Designing a minibinder against RNA polymerase subunit sigma-70

A largely helical surface that mixes greasy side chains with arginines poses an awkward problem: a binder has to cover the nonpolar parts while leaving charged groups access to water or a polar partner. The target here is RNA polymerase subunit sigma-70 from unclassified Candidatus Latescibacteria, possibly just one domain of it, and the binder has 67 residues. All structures and outcomes below are model predictions, and none has been measured.

Target sequence: MTISKDDRETFERMVDKYEKPIFNVVFRMVNDYEDAMDITQTTFVKAYENLHRYDPTHKFFSWLYKIAVNESLNHINKRKRSARLNRDFALGQKTPDEYFTQSETAEQIQDGLMALKFDYRVVVILRHFLSFSYREISEILGIPEKTTKSRLYTGRQQLRDVLVRQGYAR

Starting binder: MSKSEKLLKKAIKLLEKGPDNPKVLKKGKKLFKKYLKEKYGIDLDFNFENMSPADFVFLVYPFVPPE

Co-folded model of the target and the binder:
Amino acid sequence: MTISKDDRETFERMVDKYEKPIFNVVFRMVNDYEDAMDITQTTFVKAYENLHRYDPTHKFFSWLYKIAVNESLNHINKRKRSARLNRDFALGQKTPDEYFTQSETAEQIQDGLMALKFDYRVVVILRHFLSFSYREISEILGIPEKTTKSRLYTGRQQLRDVLVRQGYAR
Amino acid sequence: MSKSEKLLKKAIKLLEKGPDNPKVLKKGKKLFKKYLKEKYGIDLDFNFENMSPADFVFLVYPFVPPE
């Protein structure tokens, strides 16, 4: 399986274009700067390795986000197993950040997102931060549009409830 | 329509017209703050001062009734 020199140079320009948008989406899904950096790098490595499988009838951007979502889910599942074994609370949520600057109010929104189960969190992020259509989200996640609509409905309500609870806690 | 629902509807309409205008954003934040206080008993004054227009619109969205 060989990728041409032209494909490599084109892919490198695409990394320059999409690295920051991908990092920002991944960070919203995992809420950890260093993990988001690692997941972003893995996303582009996997995109490079599977470039020959890319279907050009779909937007390259949508294909790349599919990889990023899958890698974020894999990371979250691995982290949950490690947290059960270790019990230590990770507090590295605020680090100096060349890709992302976060205000106090952005942190409150992010905390609300992290309280959602991944299936709801991802559709809310894709719909409201990236403005993907229901059809595009369905293609990214490999789910029916009816499921996308249902998860957005429930995810919105859950996010509202979490934000209200956090408002009381402050 | 309840008092809190009227407050939310006013805030949504105002933000749809132009959240980038600082006076519009300030008024929208004030209306949404009243909505949260009326419906949920929450006081979030300090949470709104540094919130960007985009983050504020995103914060409001979960409270908008679905179609």
């Amino acid at each position: 399986m060989t990728i041409s020199k032209d494909d490599r140079e084109t892919f490198e320009r695409m990394v320059d274009k999409y690295e920051k948008p991908i990092f920002n989406v991944v960070f919203r899904m995992v809420n950890d700067y260093e993990d988001a950096m690692d997941i972003t790098q893995t996303t582009f490595v996997k995109a490079y390795e599977n470039l020959h499988r890319y279907d050009p009838t779909h937007k390259f951007f949508s294909w790349l986000y599919k990889i990023a979502v899958n890698e974020s889910l894999n990371h979250i599942n691995k982290r949950k197993r490690s947290a059960r074994l270790n019990r230590d609370f990770a507090l590295g949520q605020k680090t100096p950040d060349e890709y992302f600057t976060q205000s106090e109010t952005a942190e409150q929104i992010q905390d609300g997102l992290m309280a959602l189960k991944f299936d709801y969190r991802v559709v809310v992020i894709l719909r409201h931060f990236l403005s993907f259509s229901y059809r595009e989200i369905s293609e990214i996640l490999g789910i029916p549009e009816k499921t996308t609509k249902s998860r957005l409905y429930t995810g919105r309500q859950q996010l509202r409830d979490v934000l209200v609870r956090q408002g009381y806690a402050r | 329509m309840s008092k809190s629902e009227k407050l939310l509807k006013k805030a949504i309409k105002l933000l749809e017209k132009g959240p980038d205008n600082p006076k519009v954003l300030k008024k929208g934040k004030k209306l949404f703050k009243k909505y949260l206080k009326e419906k949920y008993g929450i006081d979030l004054d300090f949470n709104f001062e540094n919130m960007s227009p985009a983050d504020f619109v995103f914060l409001v969205y979960p409270f908008v009734p679905p179609e």

Each trial mutates the baseline, meaning the best design so far, and is compared with it. Mutations are always in the binder.

Trial 1 changes Phe63 to Trp, and predicted binding is weaker. In the binder's third helix, Phe63 rests against the target's Arg160 and Val164. The Trp variant has no reliable bound structure, so its contacts are unknown, but the larger ring may fit this spot poorly.

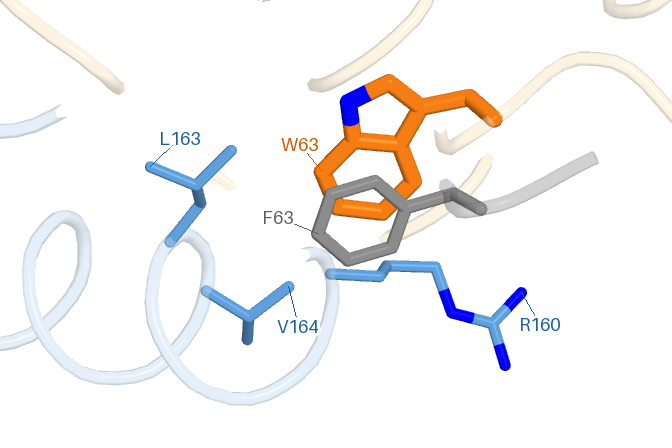
Phe63 to Trp near target Arg160, Leu163 and Val164, with the old side chain gray, the new one orange and target residues blue. The close-ups each come from a single predicted structure, whose polar contacts are dashed; the text goes by what most predictions agree on, which may be fewer bonds.

Trial 2 takes Asp55 to Pro, which is expected to reduce binding. Asp55, also in the third helix, lies against the target's Ile109, whereas the variant cannot be placed with confidence. Proline removes both a charge and a backbone NH, and either loss could matter here.

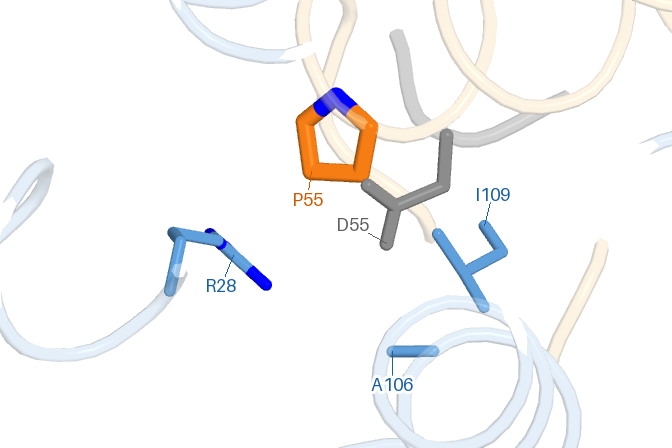
Asp55 to Pro, with target Arg28, Ala106 and Ile109.

Trial 3 combines Gly41 to Ile, Met51 to Leu and Pro65 to Glu. Next to the baseline, this variant is predicted to bind worse. All three are loop positions: Gly41 has no lasting target contact, Met51 meets the target's Thr105, and Pro65 grazes its Arg156. No dependable complex emerges. Replacing glycine and proline could reshape the loops, but no single mutation can be blamed.

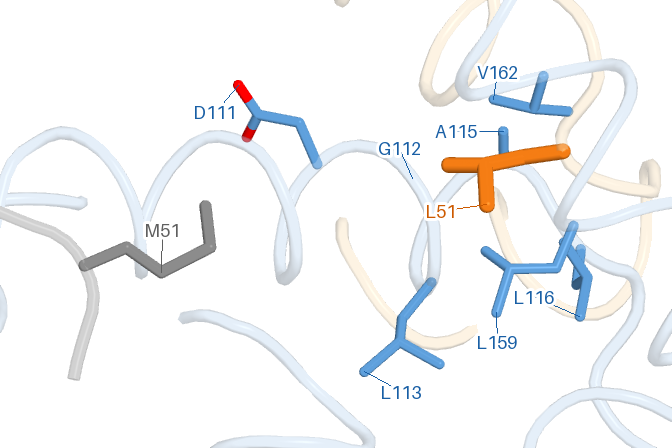
Met51 to Leu, overlaid on the earlier pose, with target residues including Leu113, Leu116 and Leu159.

In trial 4, predicted binding after Phe48 to Leu, Met51 to Pro and Pro66 to Phe is weaker. Among these loop residues, Met51 touches the target's Thr105 and Pro66 its Tyr153, while Phe48 has no consistent partner. The variant's placement is uncertain, leaving the cause unresolved.

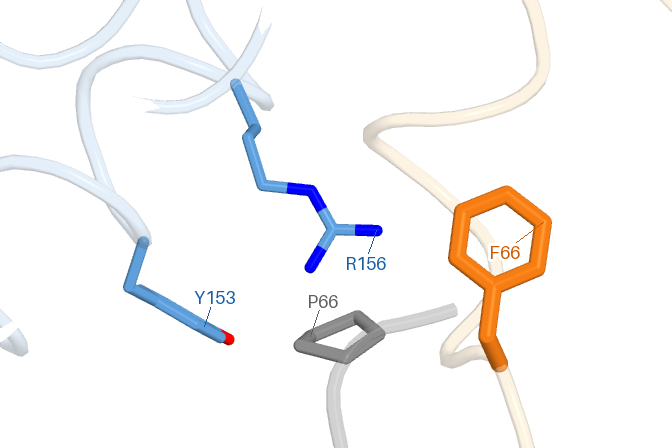
Pro66 to Phe, overlaid on the earlier pose, with target Tyr153 and Arg156.

Trial 5 brings Ser2 to Thr, Asp45 to Ala and Pro66 to Glu, and modelled binding improves. Binder position 2 stays out of the interface. Ala45 gains a contact with the target's Gly167 that Asp lacked, and the neighboring Phe46 now reaches target Leu163. Glu66 keeps proline's contact with target Tyr153. A small, uncharged side chain may let the loop settle closer, and an acid plausibly suits the arginines near the binder's tail, though the credit cannot be divided. All three mutations enter the baseline.

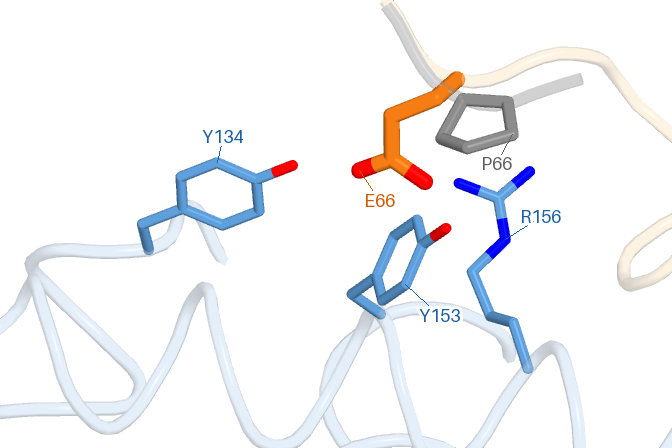
Pro66 to Glu, with target Tyr134, Tyr153 and Arg156.

Trial 6 changes Ile12 to Gln, and the variant is predicted to bind far worse than the baseline. Ile12 sits in the binder's first helix with no steady target contact, yet the variant has no trustworthy bound pose. Interface contacts do not explain this. Perhaps the isoleucine supports the binder's own fold in a way that polar glutamine cannot.

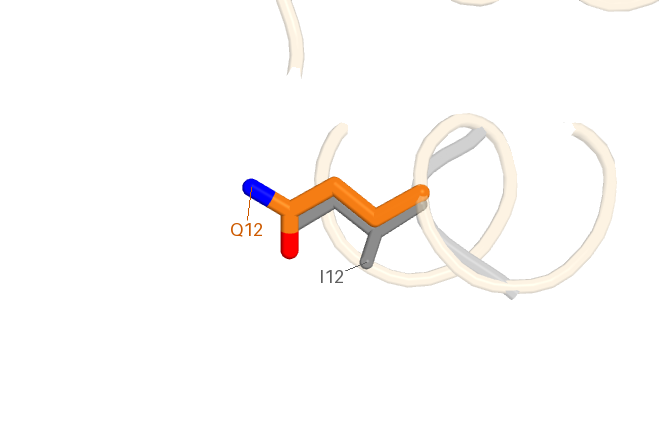
Ile12 to Gln, overlaid on the earlier pose, with no target residue near enough to draw.

In trial 7, computed binding after Phe46 to Asp is weaker. This loop ring lies across the target's Gln108, Leu163 and Gly167, and with Asp the binding geometry becomes uncertain. A short, charged side chain probably covers that patch badly and is costly to remove from water.

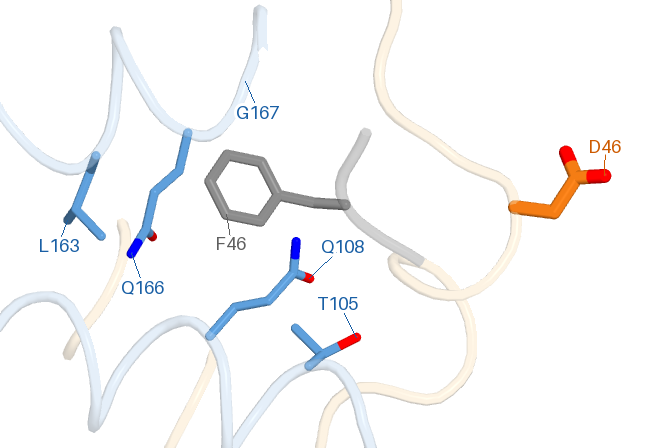
Phe46 to Asp, overlaid on the earlier pose, with target Thr105, Gln108, Leu163, Gln166 and Gly167.

Trial 8 makes Tyr40 to Asn, Phe58 to His and Phe63 to Trp, and predicted binding drops sharply. Tyr40, in the second helix, contacts target Val164 and hydrogen-bonds through its backbone to target Tyr168. Phe58, in the third, nestles among the target's Ile109, Leu113, Val124, His128, Phe129 and Leu159. The variant yields no credible complex. Making both positions more polar likely compounds the penalty already seen for Trp63.

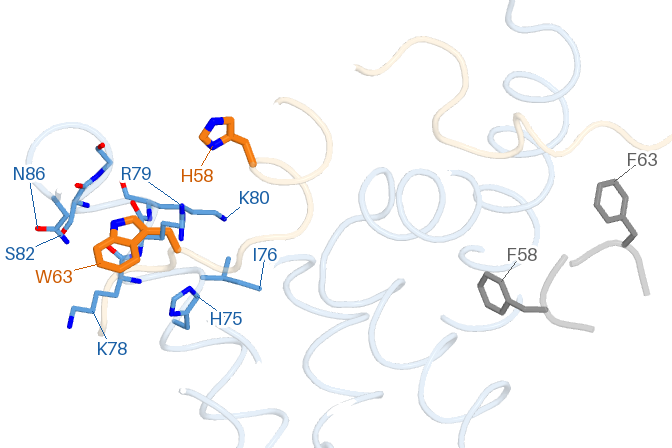
Phe58 to His and Phe63 to Trp, overlaid on the earlier pose, with target residues including Ile76, Arg79 and Ala83.

Trial 9 changes Pro62 to Ile, giving a variant predicted to bind better than the baseline. Pro62, in the third helix, touches the target's Arg156, Leu159 and Arg160. Ile keeps the latter two, reaches target His128 and adds a backbone hydrogen bond to Arg160. There are costs: binder Phe58 loses target Leu113, and binder Tyr61 stops packing against His128 and Arg156. The branched side chain may fill this space better while freeing the helix from proline's constraints. Ile62 is carried forward.

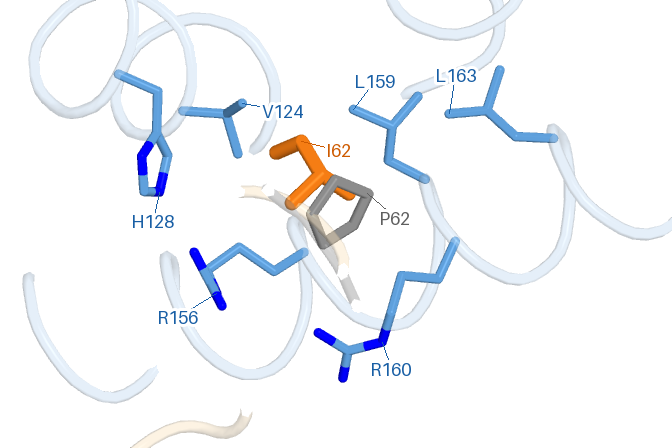
Pro62 to Ile, with target residues including His128, Leu159 and Arg160.

In trial 10, binding after Leu44 to Phe, Ile62 to Ala and Phe63 to Ile is predicted to be much weaker. Leu44, in a loop, only brushes target Gly167, but Ile62 and Phe63 together cover the target's His128, Leu159, Arg160, Leu163 and Val164. The variant has no well-defined pose. Shrinking two adjacent interface residues is a plausible cause, although Phe44 may contribute.

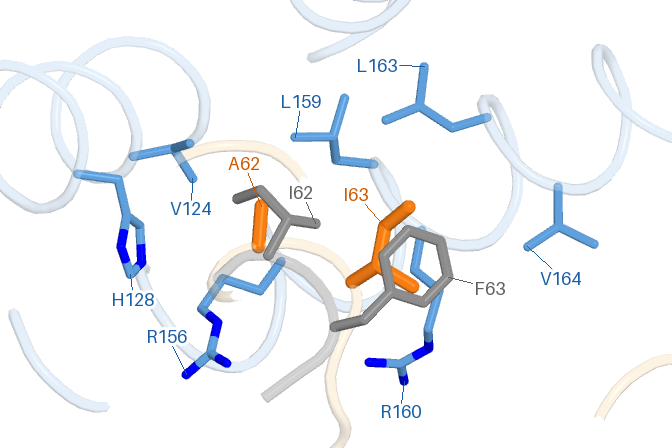
Ile62 to Ala and Phe63 to Ile, with target residues including Leu159, Arg160, Leu163 and Val164.

Trial 11 makes Met51 to Leu alone, and computed binding improves. Met51 contacts target Ile109 in this baseline. Leu instead lies against the target's Thr105 and Ala106, and binder Leu59 picks up Ile109, so the pair seems to cover that helix more fully. The same mutation was part of the loss in trial 3, where its companions or the earlier background may have hidden its value. Leu51 stays.

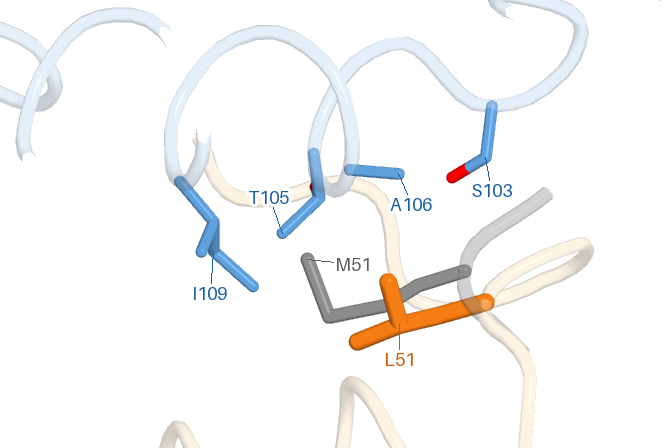
Met51 to Leu, with target Ser103, Thr105, Ala106 and Ile109.

Trial 12 combines Asn50 to His, Ile62 to Phe and Phe63 to Glu, and the variant is expected to bind far worse than the baseline. Loop position 50 skims target Ser103 either way. Phe62 adds the target's Arg156 and Leu163 but gives up His128 and the backbone bond to Arg160. Glu63 forms a salt bridge with Arg160 in place of the ring's packing there and on target Val164. Meanwhile, binder Tyr40 loses Val164, and binder Glu66 loses its own bridge to Arg160. The new ion pair thus appears to replace an existing one while uncovering nonpolar surface.

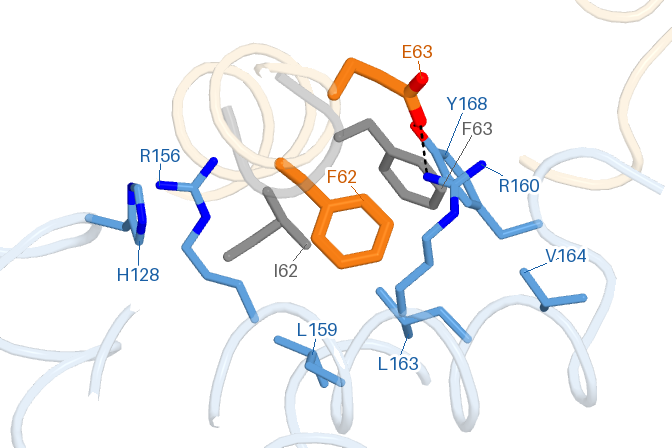
Ile62 to Phe and Phe63 to Glu, with target residues including Arg156, Arg160, Leu163 and Val164.

In trial 13, modelled binding after Asp43 to Gln, Phe58 to Asn and Val64 to Arg is weaker. Loop position 43 remains marginal, and Arg64 keeps valine's backbone bond to target Arg156. Asn58, however, retains only target Phe129 from the pocket that the ring filled. Binder Ile62 gains Phe129 but stops packing on target Arg160, and binder Ala45 adds a backbone bond to target Gly167. The emptied pocket is the likeliest cause, though it is not isolated.

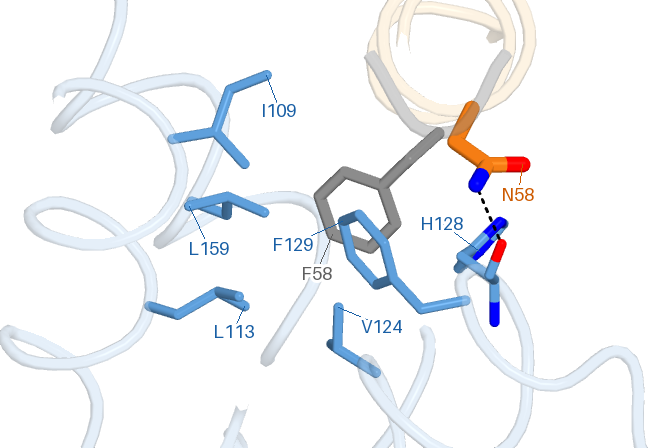
Phe58 to Asn, with target Ile109, Leu113, Val124, His128, Phe129 and Leu159.

Trial 14 makes Tyr40 to His, Phe63 to Trp and Val64 to Ile, and predicted binding falls. His40 hardly reaches target Val164, and Trp63 trades Val164 for target Leu163 while staying on Arg160. Ile64 preserves the backbone bond to target Arg156, and binder Ile62 gains one, but Glu66 loses its bridge to Arg160. As in trial 12, poorer coverage of Val164 and the loss of that bridge may account for the decline.

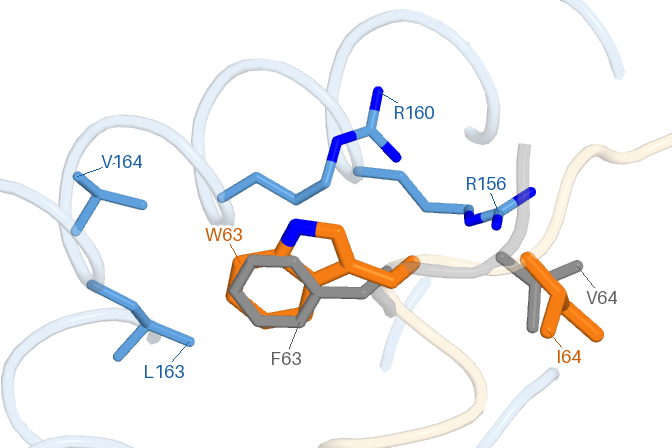
Phe63 to Trp and Val64 to Ile, with target Arg156, Arg160, Leu163 and Val164.

Trial 15 changes Asp55 to Glu. Against the baseline, this variant is predicted to bind worse. Asp55 by now forms a salt bridge with the target's Arg28, and Glu does too, so the contacts give no explanation. The longer side chain may simply have more flexibility to lose on binding.

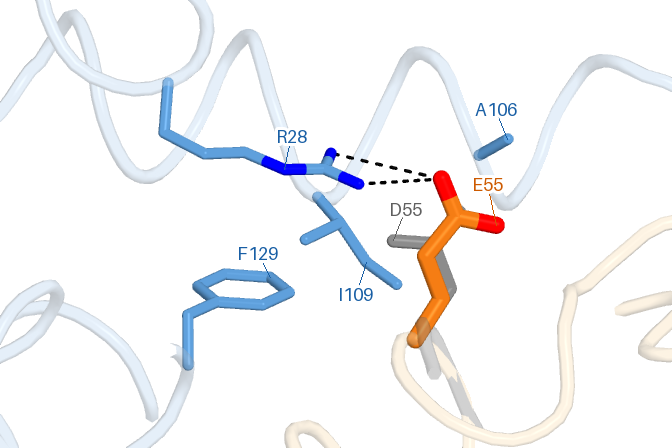
Asp55 to Glu, with target Arg28, Ala106, Ile109 and Phe129.

In trial 16, binding after Lys10 to Glu, Phe46 to Tyr and Asp55 to Glu is computed to be weaker. Position 10, in the first helix, has no steady target contact. Tyr46 keeps the target's Gln108 and Leu163, adds Thr105, and hydrogen-bonds to target Gln166 and the Leu163 backbone. Binder Leu51 also gains target Ile109. These additions do not explain a loss. Glu55 still pairs with target Arg28 but was unfavorable alone, so Tyr46 cannot be judged separately.

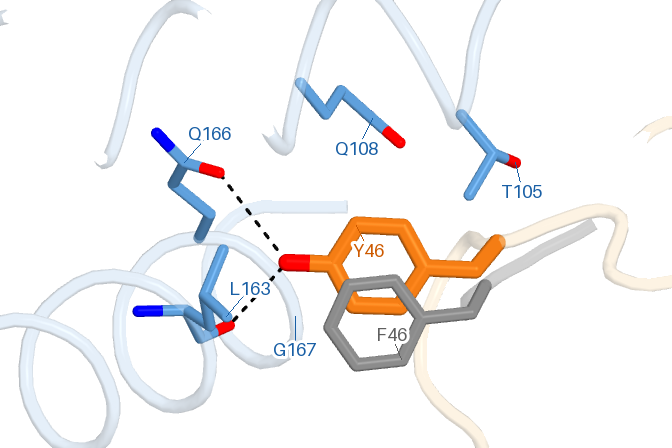
Phe46 to Tyr, with target Thr105, Gln108, Leu163, Gln166 and Gly167.

Trial 17 introduces Lys33 to Ser, Ala54 to Lys and Leu59 to Met, and predicted binding improves. Position 33, in the second helix, remains outside the interface. In the third helix, Lys54 lies against target Phe129, which Ala scarcely reached, probably using the hydrocarbon part of its side chain. Met59 keeps leucine's contact with target Ile109 and extends to Leu163. Longer reach may help at both positions, but the gain belongs to the group, and all three are kept.

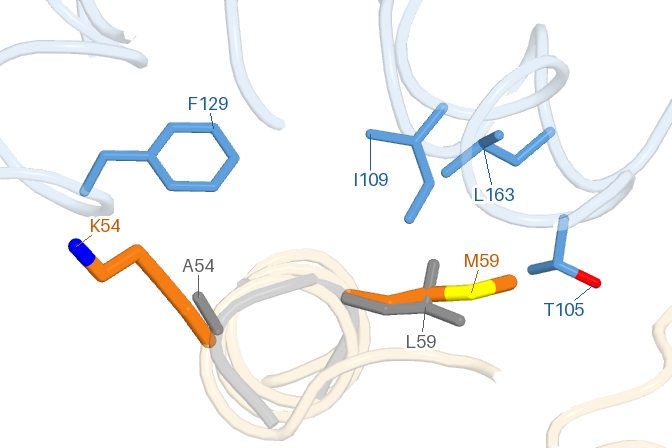
Leu59 to Met and Ala54 to Lys, with target Thr105, Ile109, Phe129 and Leu163.

That variant is the best design overall. It carries Thr2, Ser33, Ala45, Leu51, Lys54, Met59, Ile62 and Glu66, has a confidently modelled interface, and is predicted to bind far better than the start.

Final binder: MTKSEKLLKKAIKLLEKGPDNPKVLKKGKKLFSKYLKEKYGIDLAFNFENLSPKDFVFMVYIFVPEE

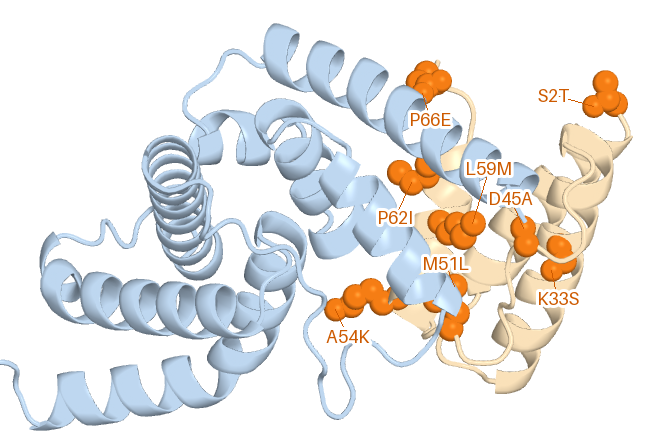
The final complex, with the target pale blue, the binder pale orange and side chains that differ from the start as orange spheres.

For this target, the predictions favor a nonpolar face on the binder's third helix: Phe58 in the pocket around target Val124, His128 and Phe129, Ile62 against target Leu159 and Arg160, and Phe63 over target Leu163 and Val164. Binder Phe46 and Leu51 extend the coverage toward target Thr105, and Tyr40 and Ile42 cover the area around target Val164 and Tyr168. Small Ala45 and long Lys54 and Met59 also fit, although their support comes only from grouped mutations.

The favored acids sit at the edges, with binder Asp55 pairing with target Arg28 and Glu66 with target Arg156 and Arg160. The binder's backbone supplies further hydrogen bonds to Arg156 and Arg160. The predictions argue against Asp at binder position 46, Trp at 63, Pro or Glu at 55 and Gln at 12, and, less directly, against polar residues at 40, 58 and 63. They favor keeping the nonpolar surface covered over trading that coverage for a new salt bridge.